# Substitutions in a minibinder against a DUF177 domain-containing protein

The target was a DUF177 domain-containing protein from Flavobacteriales bacterium.

Target sequence: MEEFNIKIKGVADGKHYHSFVIDDSFFNDYNNSEIKNANILASVTLEKKLDRLSLFVNLDGKVNNMLCDICAEKISLDINSKNRIQIHDDENNFQNKDEEVLCINPSEKEINIKHLLFEFVNLALPTKRQHKINADGTSNCNQEMLDLISKYTNPTKNMSDPRWDKLKTIK

Starting binder sequence: MDIYKLFEEALEAFENAEPDSSIRKRLKKKYRKDFKKRFEENMQLLRKFSEAGDEELYKKAEKQMRQLMKRFASVFAPPPQ

This is the structural model for those sequences.
Amino acid sequence: MEEFNIKIKGVADGKHYHSFVIDDSFFNDYNNSEIKNANILASVTLEKKLDRLSLFVNLDGKVNNMLCDICAEKISLDINSKNRIQIHDDENNFQNKDEEVLCINPSEKEINIKHLLFEFVNLALPTKRQHKINADGTSNCNQEMLDLISKYTNPTKNMSDPRWDKLKTIK
Amino acid sequence: MDIYKLFEEALEAFENAEPDSSIRKRLKKKYRKDFKKRFEENMQLLRKFSEAGDEELYKKAEKQMRQLMKRFASVFAPPPQ
């Protein structure tokens, strides 16, 4: 997409600021994405310092209409992250541990960062998505649901259920 | 739908994907660590709600499993054309 392009050739030393919106339409290109609804501001700074190019990506916003991994009720999650990437055209920099690197073709004048932004959104989300846990240790999950889950999580024996077997097959 | 088959397909796609950037390596590492544990937890929950006969809870747990599968699959999403 031309929409998420950043010029990288012929840029002056210093910082160059870009802003992108990650909204619902952003995810239309990602058929299997769990994330479908979002409003995230991506503040991207391209910094040229001598011969080095760095990209600073700040995400600030929300992802909506996801399911809590604990209670299955809908949740919204805050996105707040900062990531730094070096831009390189040298395969040897693939060996620089502790640095995140975006390798580019040396002839490229621009980079499209849409997929990078998609990756950073997924990195910013916790792998277990759940309602907030308050300072006193209580959960913002539906308490009736938590009580039901707690009631059923420690059975000594289980019996087979035909509906369960159906889930193992394609209907 | 066969949830076990969907899980096996997602896991195979994950294992066969070659990371093409340091960011994608970090994504793969992050999600691999947690994916099997999360899948096993959700399968146990589905079984327990099914045994209790609570159809509403069962449907919610099934949605969670489908969401987990989508979450895992998104790590393998190819770059847009």

All structures and binding effects described here were predicted computationally, not measured.

## 1. R26Y and D54W

If the binder carried R26Y and D54W, it was predicted to bind far worse than the starting design. In binder helix 2, R26 had formed a salt bridge with target E100, hydrogen-bonded to N83 and rested against L123. Loop residue D54 had lacked a consistent partner. The variant could not be placed reliably on the target, so contacts could not explain the loss. The starting sequence remained the working design.

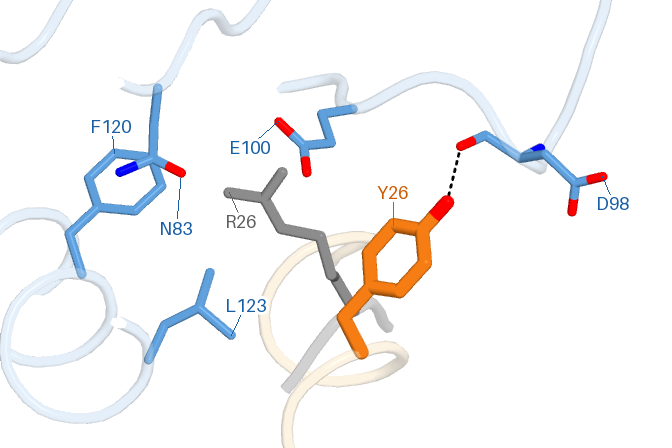
R26Y near target N83, E100 and L123, with the old side chain gray, the new one orange and target residues blue. Each close-up shows one of several predicted models, with close polar atoms joined by dashes; the discussion ignores those that don't recur across predictions.

## 2. M1F and Y31R

With M1F and Y31R, predicted binding came out weaker than for the working design. Binder position 1 stayed clear of the target. Y31, in helix 2, had lain against target T127 and hydrogen-bonded to R129 and the N122 backbone, whereas arginine only grazed this region. A positive side chain may have been a poor replacement beside R129. Neither substitution was kept.

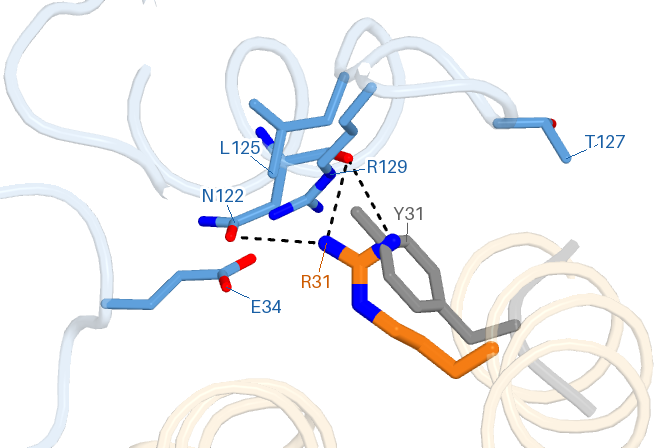
Y31R with target E34, N122, T127 and R129.

## 3. L57T and Q67K

L57T with Q67K, both in binder helix 3, probably made a worse binder according to the prediction, and was dropped. T57 retained leucine's contacts with target M145 and L148. K67 still met target L67 but lost glutamine's hydrogen bond to E34, despite having a complementary charge. That loss may have contributed, although the substitutions were not separated.

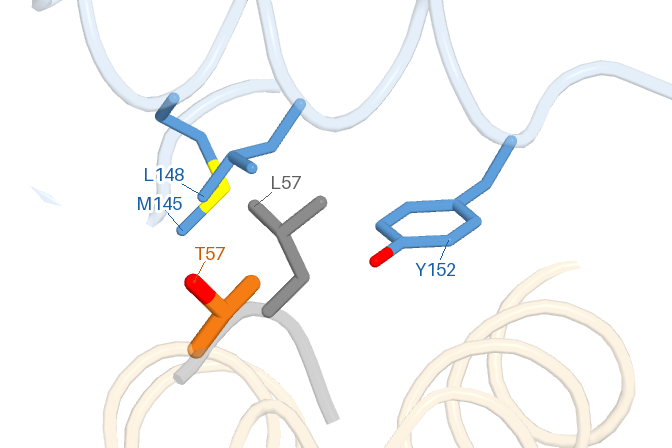
L57T with target M145, L148 and Y152.

## 4. K60R and Q64I

The computed outcome of K60R and Q64I for engagement of the target was an improvement. In binder helix 3, Q64 had hydrogen-bonded to the backbone of target C68 and D69. Isoleucine gave up those bonds, kept contact with D69 and A72, and reached I70, suggesting that nonpolar packing suited this site. R60 retained lysine's contact with target M145 but not A72. Both substitutions entered the working design, with their separate contributions unknown.

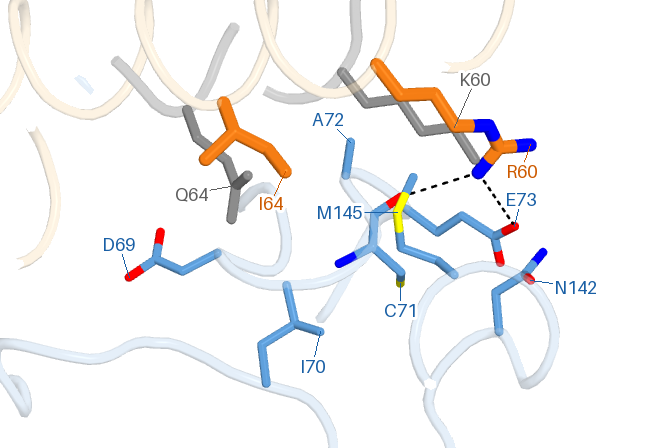
Q64I and K60R with target D69, I70, A72 and M145.

## 5. K63R, S74A and V75S

Against the working design, K63R, S74A and V75S were predicted to leave a poorer binder. R63 met target L67 as lysine had. At the end of binder helix 3, A74 lost serine's contact with target N32, while S75 in the following loop lost valine's contact with N122. The smaller side chains may have left this edge less well filled. The variant was discarded.

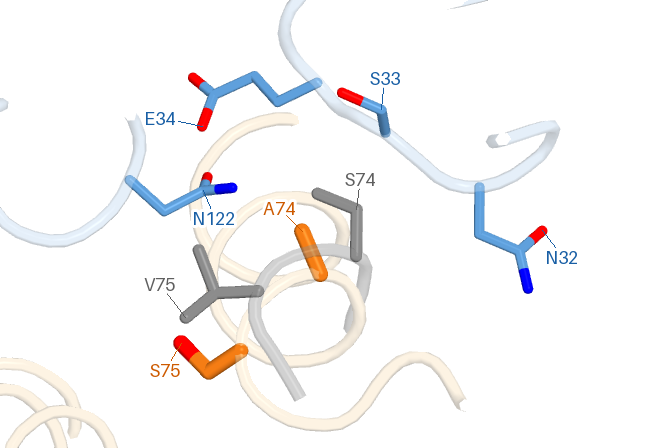
S74A and V75S with target N32, S33, E34 and N122.

## 6. R24A and Q44Y

If R24A and Q44Y were made in helix 2, the binder was expected to bind better. Alanine removed a salt bridge to target E119, and Y44 only brushed Y152, much as glutamine had brushed N154 and K157. These local changes did not explain the gain. The binder did settle differently, however, with its S21 now hydrogen-bonding to target E119 and its R60 meeting A72, while some helix 1 contacts disappeared. This variant became the working design.

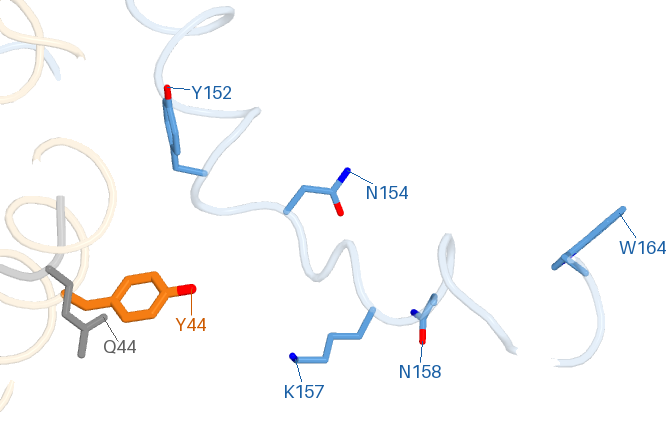
Q44Y with target Y152, N154 and K157.

## 7. Y31R and K63G

With Y31R and K63G, modelled binding came out far weaker. Binder R31 formed a salt bridge with target E34, but lost tyrosine's contact with T127 and sat close to the like-charged R129. G63 lost the contact with target L67, and glycine can also destabilize a helix. The pair was rejected. This second loss involving Y31R suggested a preference for tyrosine, though neither variant isolated it.

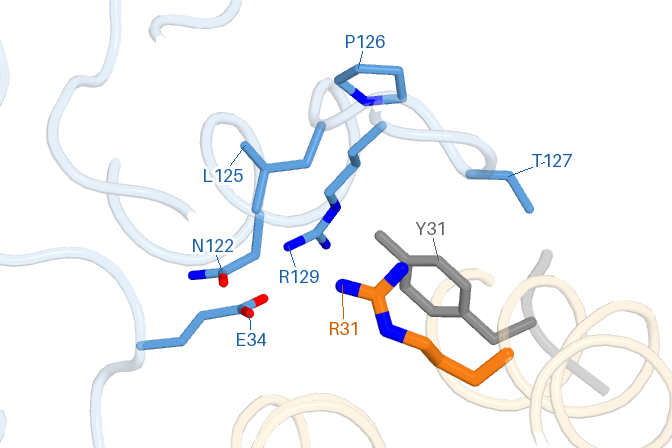
Y31R with target E34, T127 and R129.

## 8. D54I, R60F and Q67H

The prediction marked D54I, R60F and Q67H as probably weakening binding, and they were not retained. In the working design, binder R60 by now formed a salt bridge with target E73 and a hydrogen bond to the C71 backbone. Phenylalanine lost both while adding contact with I149. Binder I54 leaned on target Y152, and H67 exchanged a hydrogen bond to the target L67 backbone for one to E34. The added nonpolar contacts apparently did not compensate for what was lost.

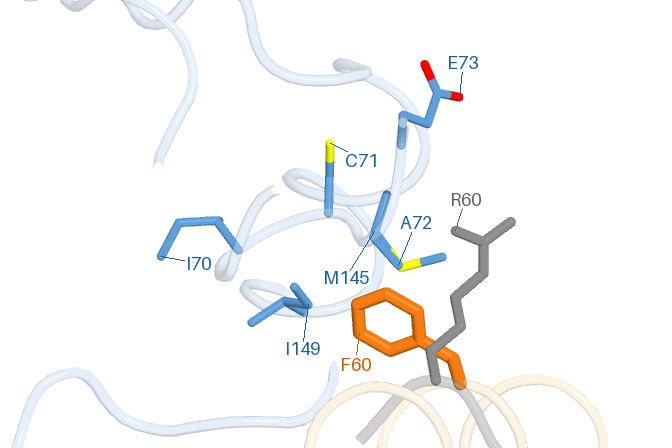
R60F with target C71, A72, E73, M145 and I149.

## 9. R60W, P78L and P79S

The predicted outcome of R60W, P78L and P79S was a loss of binding strength. Binder W60 hydrogen-bonded to the target I70 backbone and contacted M145 and I149, but could not replace the salt bridge to E73. In the binder's tail, L78 gained contact with target F118 and a backbone hydrogen bond to H115, while S79 largely lost H115. Removing two prolines may also have loosened the tail. The binder moved on the target, and the variant was set aside.

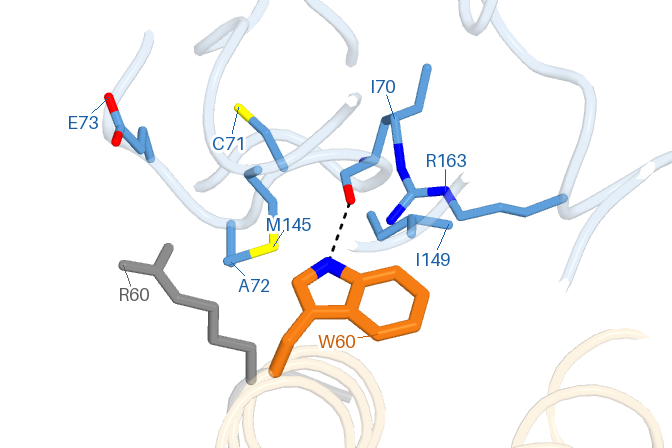
R60W with target I70, C71, E73, M145 and I149.

## 10. E56N, L57V and R71E

Against the working design, E56N, L57V and R71E were predicted to weaken the binder. R71, in helix 3, had formed salt bridges with target E34 and D69 and hydrogen-bonded to the T127 backbone. Glutamate paired with R129 instead, but put a negative charge beside E34, probably a poor exchange. Binder V57 lost target M145, which N56 only skimmed, and the binding orientation changed. None was carried forward.

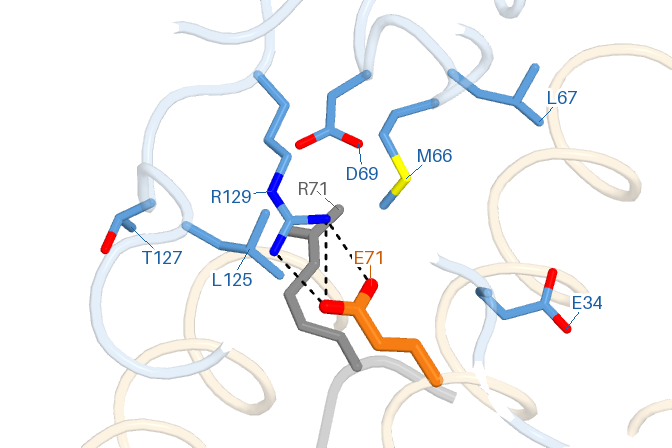
R71E with target E34, D69, T127 and R129.

## 11. F49L, L57F and R60Y

If F49L, L57F and R60Y were introduced, the binder was expected to bind far worse. L49, in helix 2, lost phenylalanine's contact with target Y152, while F57 reached Y152 but left M145. Binder Y60 hydrogen-bonded to the target I70 backbone and lacked the E73 salt bridge. All three aromatic replacements of R60 thus shared that loss, although each had accompanying substitutions. The working design was unchanged.

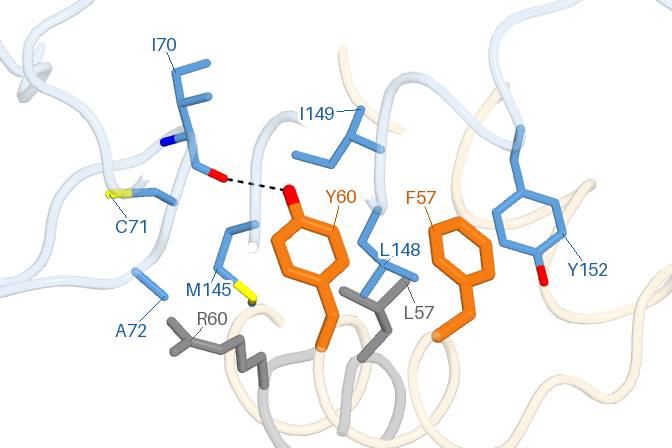
R60Y and L57F with target I70, M145, L148, I149 and Y152.

## 12. A24F, F49L and I64V

With A24F, F49L and I64V, computed binding came out weaker, and the variant was dropped. Binder F24 remained marginal to target E119, and V64 kept isoleucine's contacts with D69 and A72. L49 met target L148 instead of Y152. Both F49L variants lost that aromatic pairing, a possible but unisolated cause of their decline.

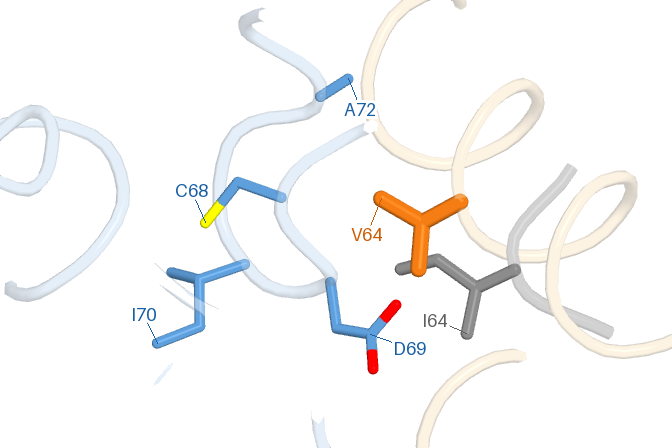
I64V with target D69, I70 and A72.

## 13. K30R and E56S

K30R with E56S was modelled as a probable setback for binding and was not adopted. In binder helix 2, R30 preserved lysine's hydrogen bonds to the backbone of target L123 and L125, and position 56 stayed out of contact. These sites offered no clear explanation. Elsewhere, binder S22, I23 and D34 lost interactions with target V101, I85 and T127, respectively.

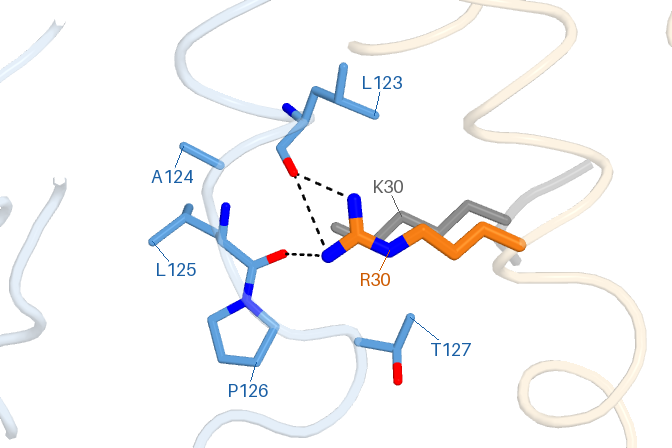
K30R with target L123, L125 and T127.

## 14. R71Q and P78N

The outcome of R71Q and P78N for predicted binding was a large loss. Binder Q71 hydrogen-bonded to target E34 and R129, but lacked arginine's salt bridges and its bond to the T127 backbone. Position 78 remained peripheral, and the binder was repositioned. Together with R71E, this suggested that a positive charge between target E34 and D69 was worth its proximity to R129. The pair was rejected.

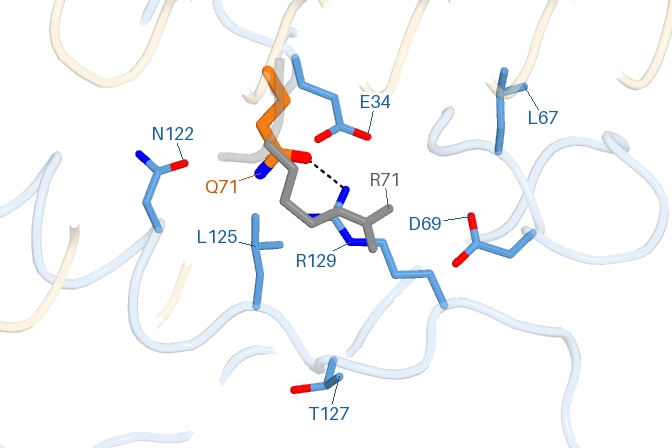
R71Q with target E34, D69, T127 and R129.

## 15. Y44N and L57G

Against the working design, Y44N and L57G were predicted to leave binding about the same. Binder N44 lost tyrosine's faint contact with target Y152. G57 lost M145 and scarcely reached L148, which binder F49 now contacted, perhaps in compensation. This tolerance cautioned against blaming position 57 for the earlier losses. The working design was retained.

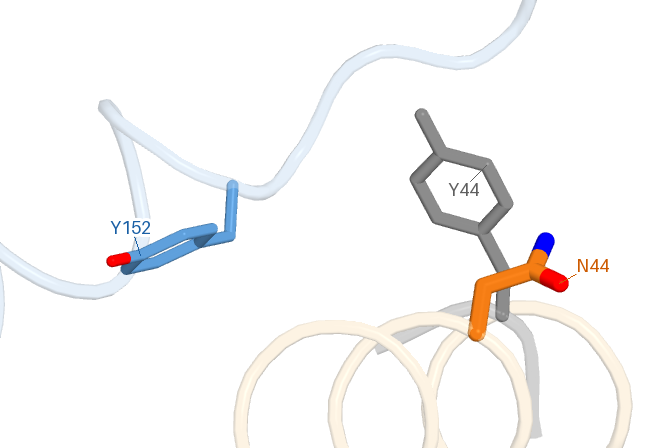
Y44N with target Y152.

## 16. P80H and Q81I

If the binder's tail carried P80H and Q81I, it was predicted to bind worse. P80 had nestled against target D29, Y30 and H115, but histidine kept only D29, which I81 merely grazed. Binder A77 also lost its interactions with target H115 and F118. The rigid proline may have helped seat the tail, and the original residues were kept.

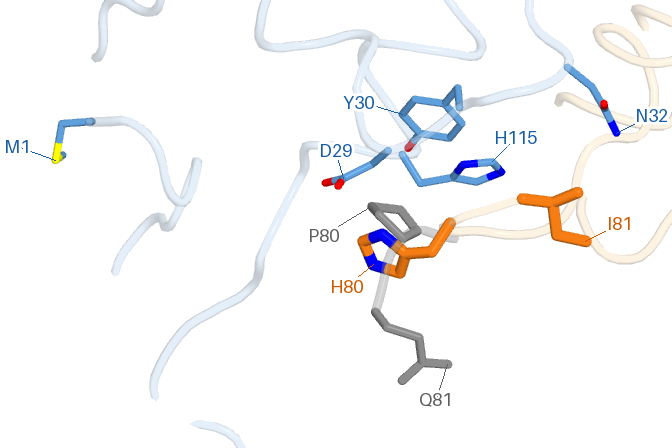
P80H and Q81I with target D29, Y30 and H115.

## 17. R26M, L45R and Q67N

With R26M, L45R and Q67N, predicted binding came out stronger. Binder M26 stayed against target E100 and L123 without the salt bridge, suggesting that a flexible, uncharged chain sufficed. In helix 2, L45 had hardly reached the target, whereas R45 hydrogen-bonded to the backbone of D69 and I70, whose carbonyls suit an arginine donor. Binder N67 traded a bond to the target L67 backbone for one to E34. H67 had done likewise in a weaker variant, so that bond alone was unlikely to explain the gain. All three substitutions were carried forward together.

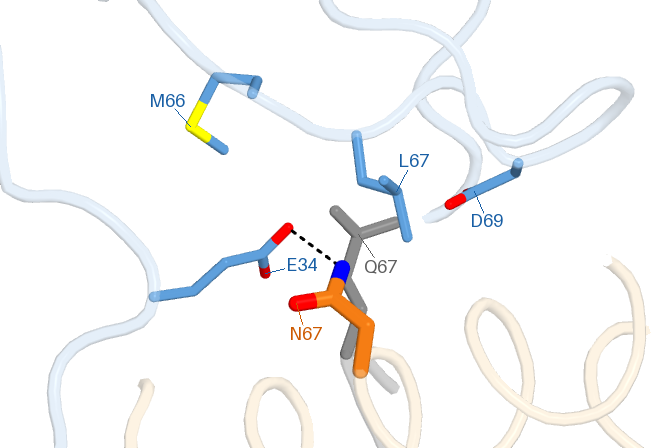
Q67N with target E34, L67 and D69.

## Final design and target preferences

Variant 17 was the best overall. It combined R24A, R26M, Q44Y, L45R, K60R, Q64I and Q67N, and was predicted to bind far better than the starting design, with a confidently modelled interface.

Final binder sequence: MDIYKLFEEALEAFENAEPDSSIAKMLKKKYRKDFKKRFEENMYRLRKFSEAGDEELYKRAEKIMRNLMKRFASVFAPPPQ

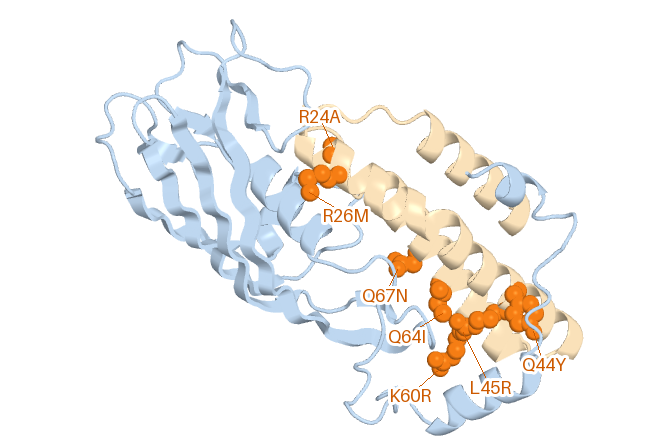
The final complex, with the target pale blue, the binder pale orange and side chains that differ from the start as orange spheres.

The predictions favored the following features, each inferred from combined substitutions. In binder helix 2, nonpolar I23, M26 and L27 covered the target surface around E100, E119 and L123. K30 and R45 supplied long hydrogen-bond donors to the target backbone, neutral aromatic Y31 sat beside target T127 and R129, and F49 met Y152. In helix 3, the preferred residues were arginine at 60 for target E73, a branched nonpolar isoleucine at 64 for I70 and A72, a short amide at 67 for E34, and arginine at 71 for E34 and D69. The proline-rich tail lay against target D29, Y30 and H115.

The predictions argued against aromatics at binder position 60, arginine at 30 or 31, leucine at 49, loss of the positive charge at 71, and removal of the tail prolines. The salt bridges from binder positions 24 and 26 appeared dispensable, and added hydrophobic bulk did not by itself ensure stronger predicted binding.